Interviewer: The target is a SAM-dependent methyltransferase from Anaeromyxobacter: MKRTAKLALRNREALAAALDEFLPETGEVLELGSGTGEHAVFLAARFPALAWQPSDPDPEARASVRAWAKEARLPNLRPPLDLDLVAPAWRRRRAGAVLCVNVLHVTPPACAAALCGGAAEVLPAGGPLCVYGPFSHRGAPLAGRLARFDAELRAHDPALGVREVEALAEEAARAGLRLEAELELPAVEGDRLLVFRRGG

The starting minibinder is: METVVLDFTSIRAASVQPSKPDPGRAVLTLRNSRGISMRVQMLPSDAQAVLRAFERNPGRKALLPVKPGSDRRLARRIGRLLRALA

Co-folded model of the target and the binder:
């Protein structure tokens, strides 16, 4: 059964345009936490020279990815894998880029360290870890819509919430990744693309 | 010697601040005409060089002759990032 994530898609055009400047020209993009599959299908269509590898540990999410993929019929979009961000199986893979869209605020805090550590093992030297979603900055209080969204997440599960760019950058640095760029995307307050590079 | 194009035609503002989480680095902030911002961490001298290039070429393309090596790599990196903002 197809699922949709209407709000999460508002920035997909801007996200694709930004990723075009950071993704490698060829090879595999490993996407962790593909969710509904709507970003996976959109991005795979935009980047036909890249092999798009979606994944999600949730079988309902994987069913959604398969349903969207069947409709889109994209030769470069692979079937979704059952990968768990905190488990070791994905770290044995190799990929030219790692992508994580709208995951960290809906997962426990430990997932940031797991993402960075695994990306450092999966990526070649100079390869990008691209993380997109809502983030805050340390010392800048959440306000407006983002504050309400953060409160809703924490009411559902106190371990969830909008993460700080600085906290993710610190985890990335511990894993040997360096923050290369942070791009604010305009359609959803707080949404930004963070691009990290594995050092040599 | 190579000439690199830094395209500031869509850039409305630029600033440089020290990086608090990464001492010894700076944050270059660029904002385009659509209100989209990019923040990039780099060496302070590099960030200031980009800021000066923008200040000399506000809203237009800069044609910069660069020597092979680190200066060319920086100029190419900034060119890519400016295209991401375009």
């Amino acid at each position: 059964m197809k699922r949709t994530a209407k709000l999460a898609l508002r920035n997909r055009e801007a996200l694709a345009a930004a990723l075009d400047e950071f993704l490698p020209e060829t090879g595999e993009v490993l996407e962790l936490g593909s969710g509904t599959g709507e970003h996976a299908v959109f991005l795979a269509a935009r980047f036909p020279a890249l092999a798009w590898q979606p994944s999600d540990p949730d079988p309902e999410a994987r069913a959604s990815v398969r349903a969207w993929a069947k409709e889109a019929r994209l030769p470069n979009l692979r079937p979704p894998l059952d990968l768990d961000l905190v488990a070791p199986a994905w770290r044995r893979r190799r990929a030219g880029a790692v992508l994580c869209v709208n995951v960290l605020h809906v997962t426990p805090p430990a997932c940031a360290a797991a993402l960075c550590g695994g990306a450092a093992e999966v990526l070649p030297a100079g390869g990008p870890l691209c993380v997109y979603g809502p983030f805050s900055h340390r010392g800048a209080p959440l306000a407006g819509r983002l504050a309400r969204f953060d409160a809703e997440l924490r009411a559902h599960d106190p371990a969830l919430g909008v993460r700080e760019v600085e906290a993710l950058a610190e985890e990335a640095a511990r894993a040997g990744l360096r923050l290369e760029a942070e791009l604010e995307l305009p359609a959803v307050e707080g949404d930004r693309l963070l691009v990290f590079r594995r050092g040599g | 010697m190579e000439t690199v194009v830094l395209d500031f035609t869509s850039i409305r503002a630029a600033s440089v601040q020290p990086s608090k989480p990464d001492p010894g680095r700076a944050v270059l902030t660029l904002r385009n005409s659509r209100g989209i911002s990019m923040r990039v961490q780099m060496l302070p001298s590099d960030a200031q060089a980009v800021l000066r290039a923008f200040e000399r070429n506000p809203g237009r393309k800069a044609l910069l002759p660069v020597k092979p090596g680190s200066d060319r790599r920086l100029a190419r990196r900034i060119g890519r990032l400016l295209r991401a903002l375009a």

Designer: None of these binders has been made or tested, so every structure and binding effect is a prediction.

Interviewer: Binder Ser37, on strand 4, shares a backbone hydrogen bond with target Glu184. Is the binder worse after Ser37Ile?

Designer: No, it is predicted to bind far better, and becomes the parent for further mutations. Ile37 keeps the backbone bond and also rests against Glu184, while binder Arg39 gains a salt bridge to that glutamate. Branched isoleucine favors strands, so it probably steadies the pairing while covering the glutamate's nonpolar stem.

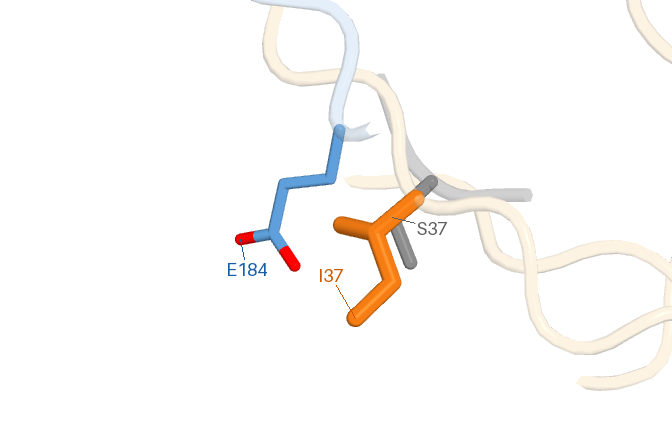
Ser37Ile beside target Glu184, with the old side chain gray, the new one orange and target residues blue. Dashes in these pictures mark polar contacts in a single prediction; only those that persist from model to model count as bonds in the text.

Interviewer: Binder Val40, on the same strand, only grazes target Glu180 and Ala181. Does Val40Phe tighten or loosen binding?

Designer: It tightens it greatly in the prediction, and this mutant becomes the parent. Phe40 lies against Ala181, plausibly filling space that valine leaves empty. Binder Arg77 also gains contact with target Phe22 and a salt bridge to Glu180, though some other contacts with the target's helix are lost.

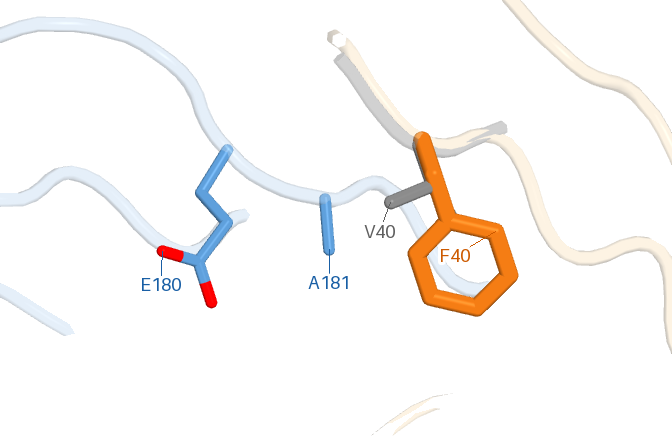
Val40Phe beside target Glu180 and Ala181.

Interviewer: On binder helix 2, Leu81 touches target Ala18, Glu21 and Phe22. What would you anticipate from Leu81Tyr?

Designer: A decline in predicted binding, so leucine stays. Tyrosine reaches target Leu183 but gives up Phe22, and binder Arg39 loses its salt bridge to Glu184. The long, polar-tipped ring may fit poorly between the target's helix and strand.

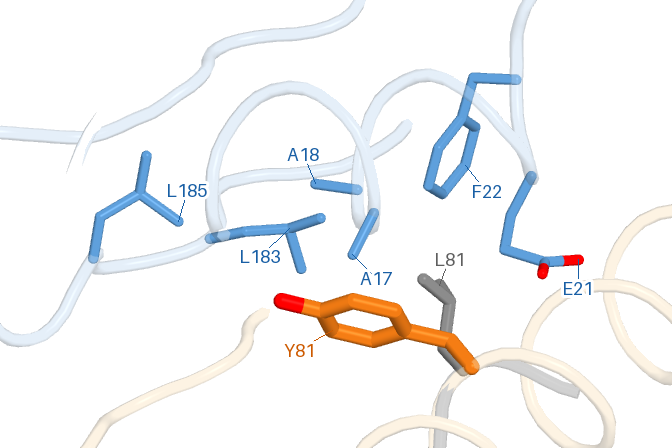
Leu81Tyr among target Ala18, Glu21, Phe22 and Leu183.

Interviewer: The parent's Ile37 pairs with and leans on target Glu184. Is binding better after Ile37Asn, or not?

Designer: No, it is computed to be worse, and Ile37 stays. Asparagine adds hydrogen bonds to Glu184, but these may not repay the cost of shedding water, and it is a poorer strand former. Neighboring binder Ile36 also loses touch with target Leu185.

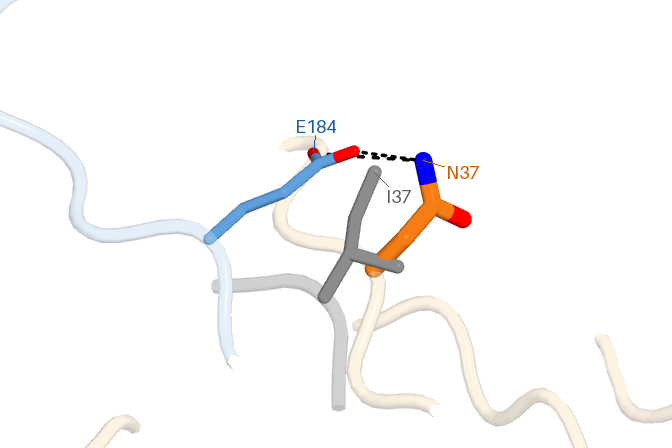
Ile37Asn beside target Glu184.

Interviewer: Binder Lys61, on strand 5, has no lasting contact with the target. Does Lys61Arg make a worse binder than the parent?

Designer: No, predicted binding is about the same, and the parent stands. Arginine makes no stable contact either, and it preserves the charge, so there is probably little for the target to sense.

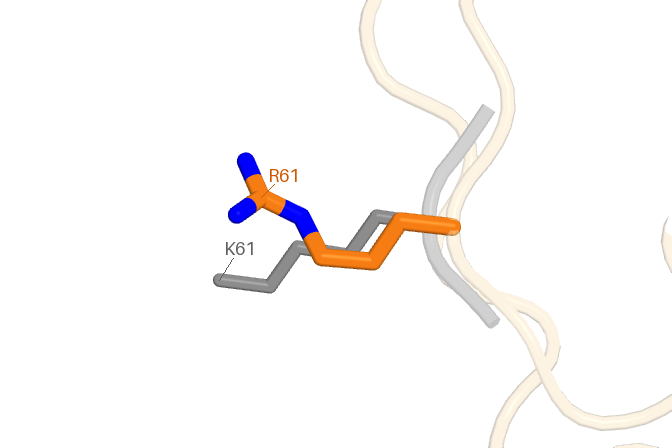
Lys61Arg, with no target residue near enough to draw.

Interviewer: Back at binder Ile37, against target Glu184, does Ile37Lys tighten or loosen binding?

Designer: It loosens it sharply, according to the prediction, so isoleucine is kept. Lysine retains the backbone pairing but forms no salt bridge with Glu184, despite the opposite charge. Serine, asparagine and lysine all trail isoleucine, which suggests that this position prefers a nonpolar, strand-favoring side chain.

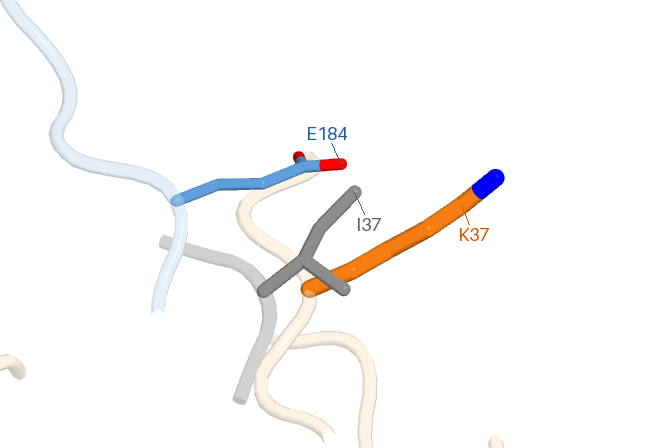
Ile37Lys beside target Glu184.

Interviewer: Binder Met38 touches target Leu183. Binder Arg77 lies against target Glu21 and Phe22, hydrogen-bonds to the Glu21 backbone and forms a salt bridge with Glu180. What do you expect from Met38Gln+Arg77Gly?

Designer: A large decline in modelled binding, so neither is carried forward. Gln38 still touches Leu183, but Gly77 hardly reaches Glu21 and loses the other contacts. Glycine may also destabilize the helix, and glutamine is a more polar partner for leucine. The pair doesn't tell us how to divide the blame.

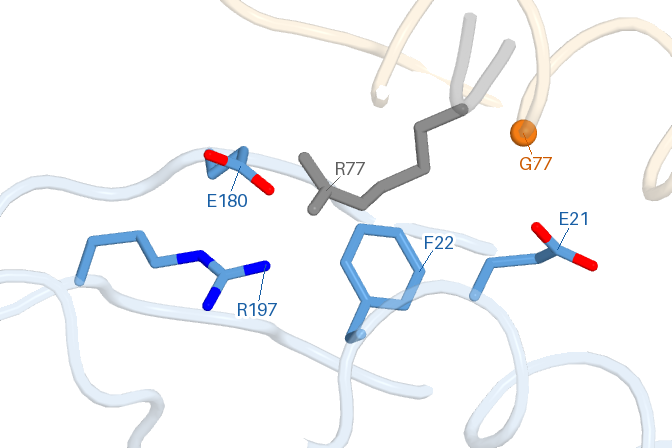
Arg77Gly near target Glu21, Phe22, Glu180 and Arg197.

Interviewer: Binder Gln41 touches target Leu179 and Glu180, and pairs with the Glu180 backbone. Is binding better after Gln41Asn?

Designer: Not better, but essentially unchanged in the prediction, so Gln41 stays. The shorter amide trades packing against Leu179 for a hydrogen bond to its backbone. The strand pairing with Glu180 survives, and that may be what matters most here.

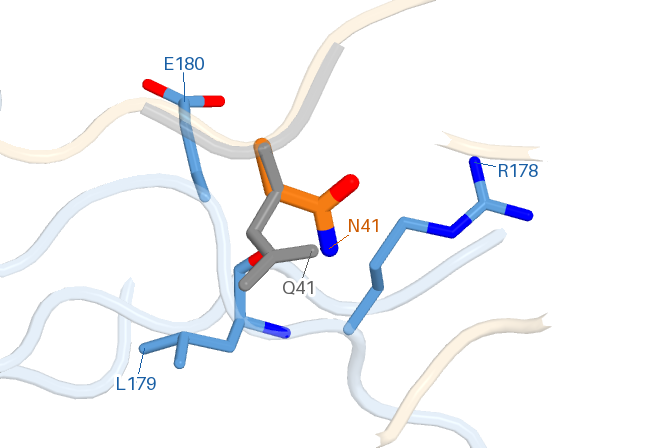
Gln41Asn beside target Arg178, Leu179 and Glu180.

Interviewer: The parent has Ile37 against target Glu184, and Gln41 against target Leu179 and Glu180. Is Ile37Lys+Gln41Tyr a worse binder?

Designer: Yes, it is predicted to bind worse, and the parent stands. Both positions keep their backbone bonds and packing, and Tyr41 adds a hydrogen bond to target Glu182. The drop is smaller than with Ile37Lys alone, so tyrosine may partly compensate, though its effect alongside Ile37 is unknown.

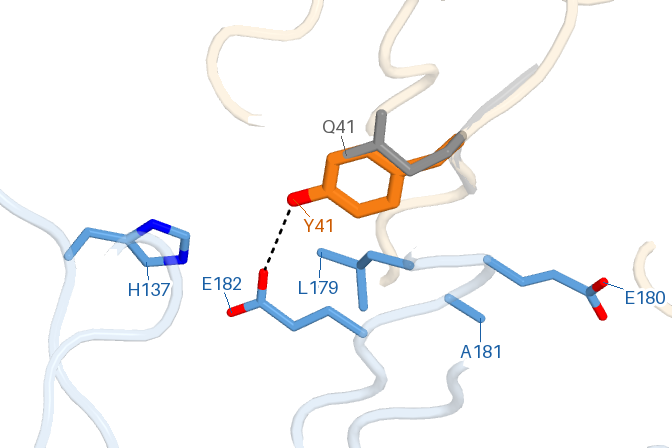
Gln41Tyr near target His137, Leu179, Glu180 and Glu182.

Interviewer: Binder Pro21, in a loop, just brushes target Ala169, while binder Ala75, on helix 2, makes no consistent contact. Does Pro21Leu+Ala75Leu tighten or loosen binding?

Designer: It tightens it, by the look of the prediction, and both mutations pass into the parent. Leu21 settles against Glu166 and Ala169 on a target helix, while Leu75 still has no regular partner on the target. Added nonpolar contact at the loop is a plausible reason, but Leu75 could help indirectly, and neither mutation is assessed alone.

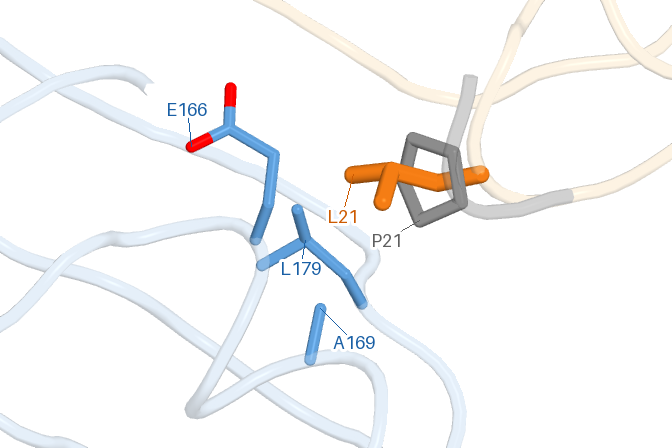
Pro21Leu near target Glu166, Ala169 and Leu179.

Interviewer: Binder Met38 meets target Leu183, and binder Leu81 meets target Ala18, Glu21 and Phe22. What would you anticipate from Met38Ile+Leu81Ile?

Designer: A decline in computed binding, so neither is kept. Ile38 still meets Leu183, while Ile81 holds Glu21 and Phe22 but loses Ala18. Both positions remain hydrophobic, so shape is the likelier problem: branching next to the backbone may fit less well at one or both.

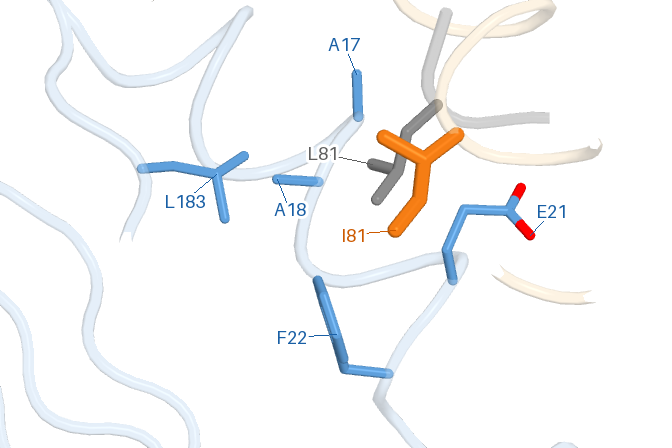
Leu81Ile among target Ala18, Glu21, Phe22 and Leu183.

Interviewer: Binder Arg80 rests on target Glu21 and forms a salt bridge with it. Is binding better after Arg80Lys, or not?

Designer: Not better. It is predicted to be about the same, and Arg80 stays. Lysine still touches Glu21 but loses the salt bridge, which suggests that this particular bridge contributes little.

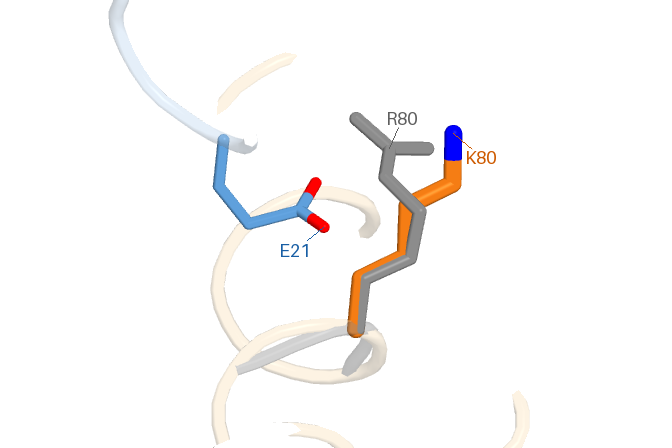
Arg80Lys beside target Glu21.

Interviewer: Take binder Leu81 again, against target Ala18, Glu21 and Phe22. Is the Leu81Val mutant worse than the parent?

Designer: No, its modelled binding is about the same, and the parent stands. Valine loses Ala18, but binder Leu85 picks up that contact, perhaps compensating. Since a small branched residue is tolerated here, Met38Ile looks more suspect in the earlier pair, although valine is an imperfect stand-in for isoleucine.

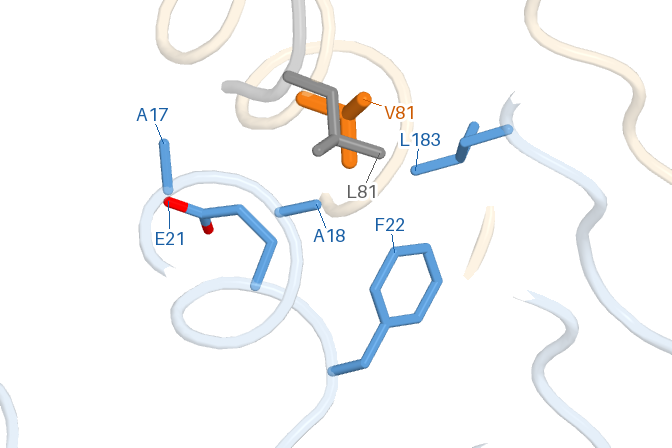
Leu81Val among target Ala18, Glu21, Phe22 and Leu183.

Interviewer: Binder Arg77 covers target Glu21 and Phe22 and bridges to Glu180, but sits near the target's positive Arg197. With Arg77Met, is binding tightened or loosened?

Designer: Seemingly neither, in the prediction, so Arg77 remains. Methionine gives up the salt bridge and the hydrogen bond to Glu21, yet touches Glu21, Phe22 and Glu180. Binder Arg73 takes over the bridge, along with the closeness to Arg197. A long side chain that covers this patch may matter more than a charge at position 77.

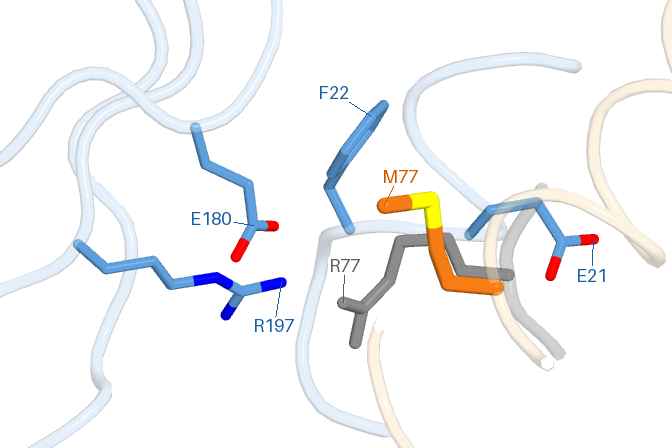
Arg77Met near target Glu21, Phe22, Glu180 and Arg197.

Interviewer: Binder Gln41 lies along target Leu179 and Glu180. What outcome would you expect from Gln41Glu?

Designer: Essentially no change in predicted binding, so glutamine stays. Glutamate keeps the same packing and backbone bond. One might expect repulsion from this acidic target strand, but the position appears tolerant, perhaps because its backbone does much of the work.

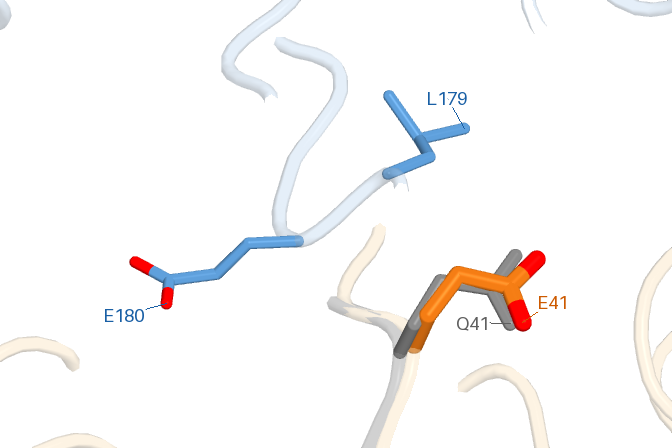
Gln41Glu beside target Leu179 and Glu180.

Interviewer: Which design ranks highest overall?

Designer: The parent carrying Pro21Leu+Ser37Ile+Val40Phe+Ala75Leu. It is predicted to bind far better than the start, and its interface is modelled with confidence. Its sequence is: METVVLDFTSIRAASVQPSKLDPGRAVLTLRNSRGIIMRFQMLPSDAQAVLRAFERNPGRKALLPVKPGSDRRLLRRIGRLLRALA

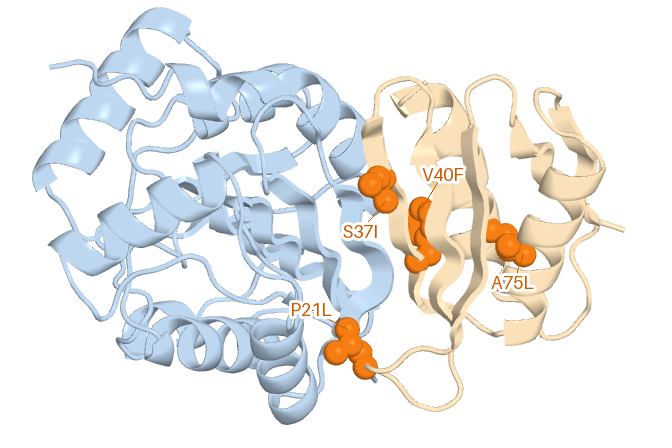
The whole final complex, with the target pale blue, the binder pale orange and the side chains that differ from the start as orange spheres.

Interviewer: What does this target want from a binder?

Designer: The predictions favor a strand that pairs through binder positions 37, 39 and 41 with the backbone of target Glu184, Glu182 and Glu180. Although that target strand is acidic, the largest gains come from nonpolar side chains: isoleucine at 37, and phenylalanine at 40 against target Ala181. The best design also keeps Met38 against target Leu183 and Arg39 bridging to Glu182 and Glu184, while position 41 accepts glutamine, asparagine or glutamate.

On binder helix 2, they favor a long side chain at 77 and a modest aliphatic one, leucine or valine, at 81, both covering target Glu21 and Phe22. Arginine and lysine serve alike at 80. Leucines at binder positions 21 and 75 help as a pair, with only the loop residue making steady contact.

The predictions argue against serine, asparagine or lysine at 37, tyrosine at 81, and the pairs Met38Gln+Arg77Gly and Met38Ile+Leu81Ile. Beside target Glu184 in particular, they favor nonpolar packing over extra hydrogen bonds or an opposite charge at position 37.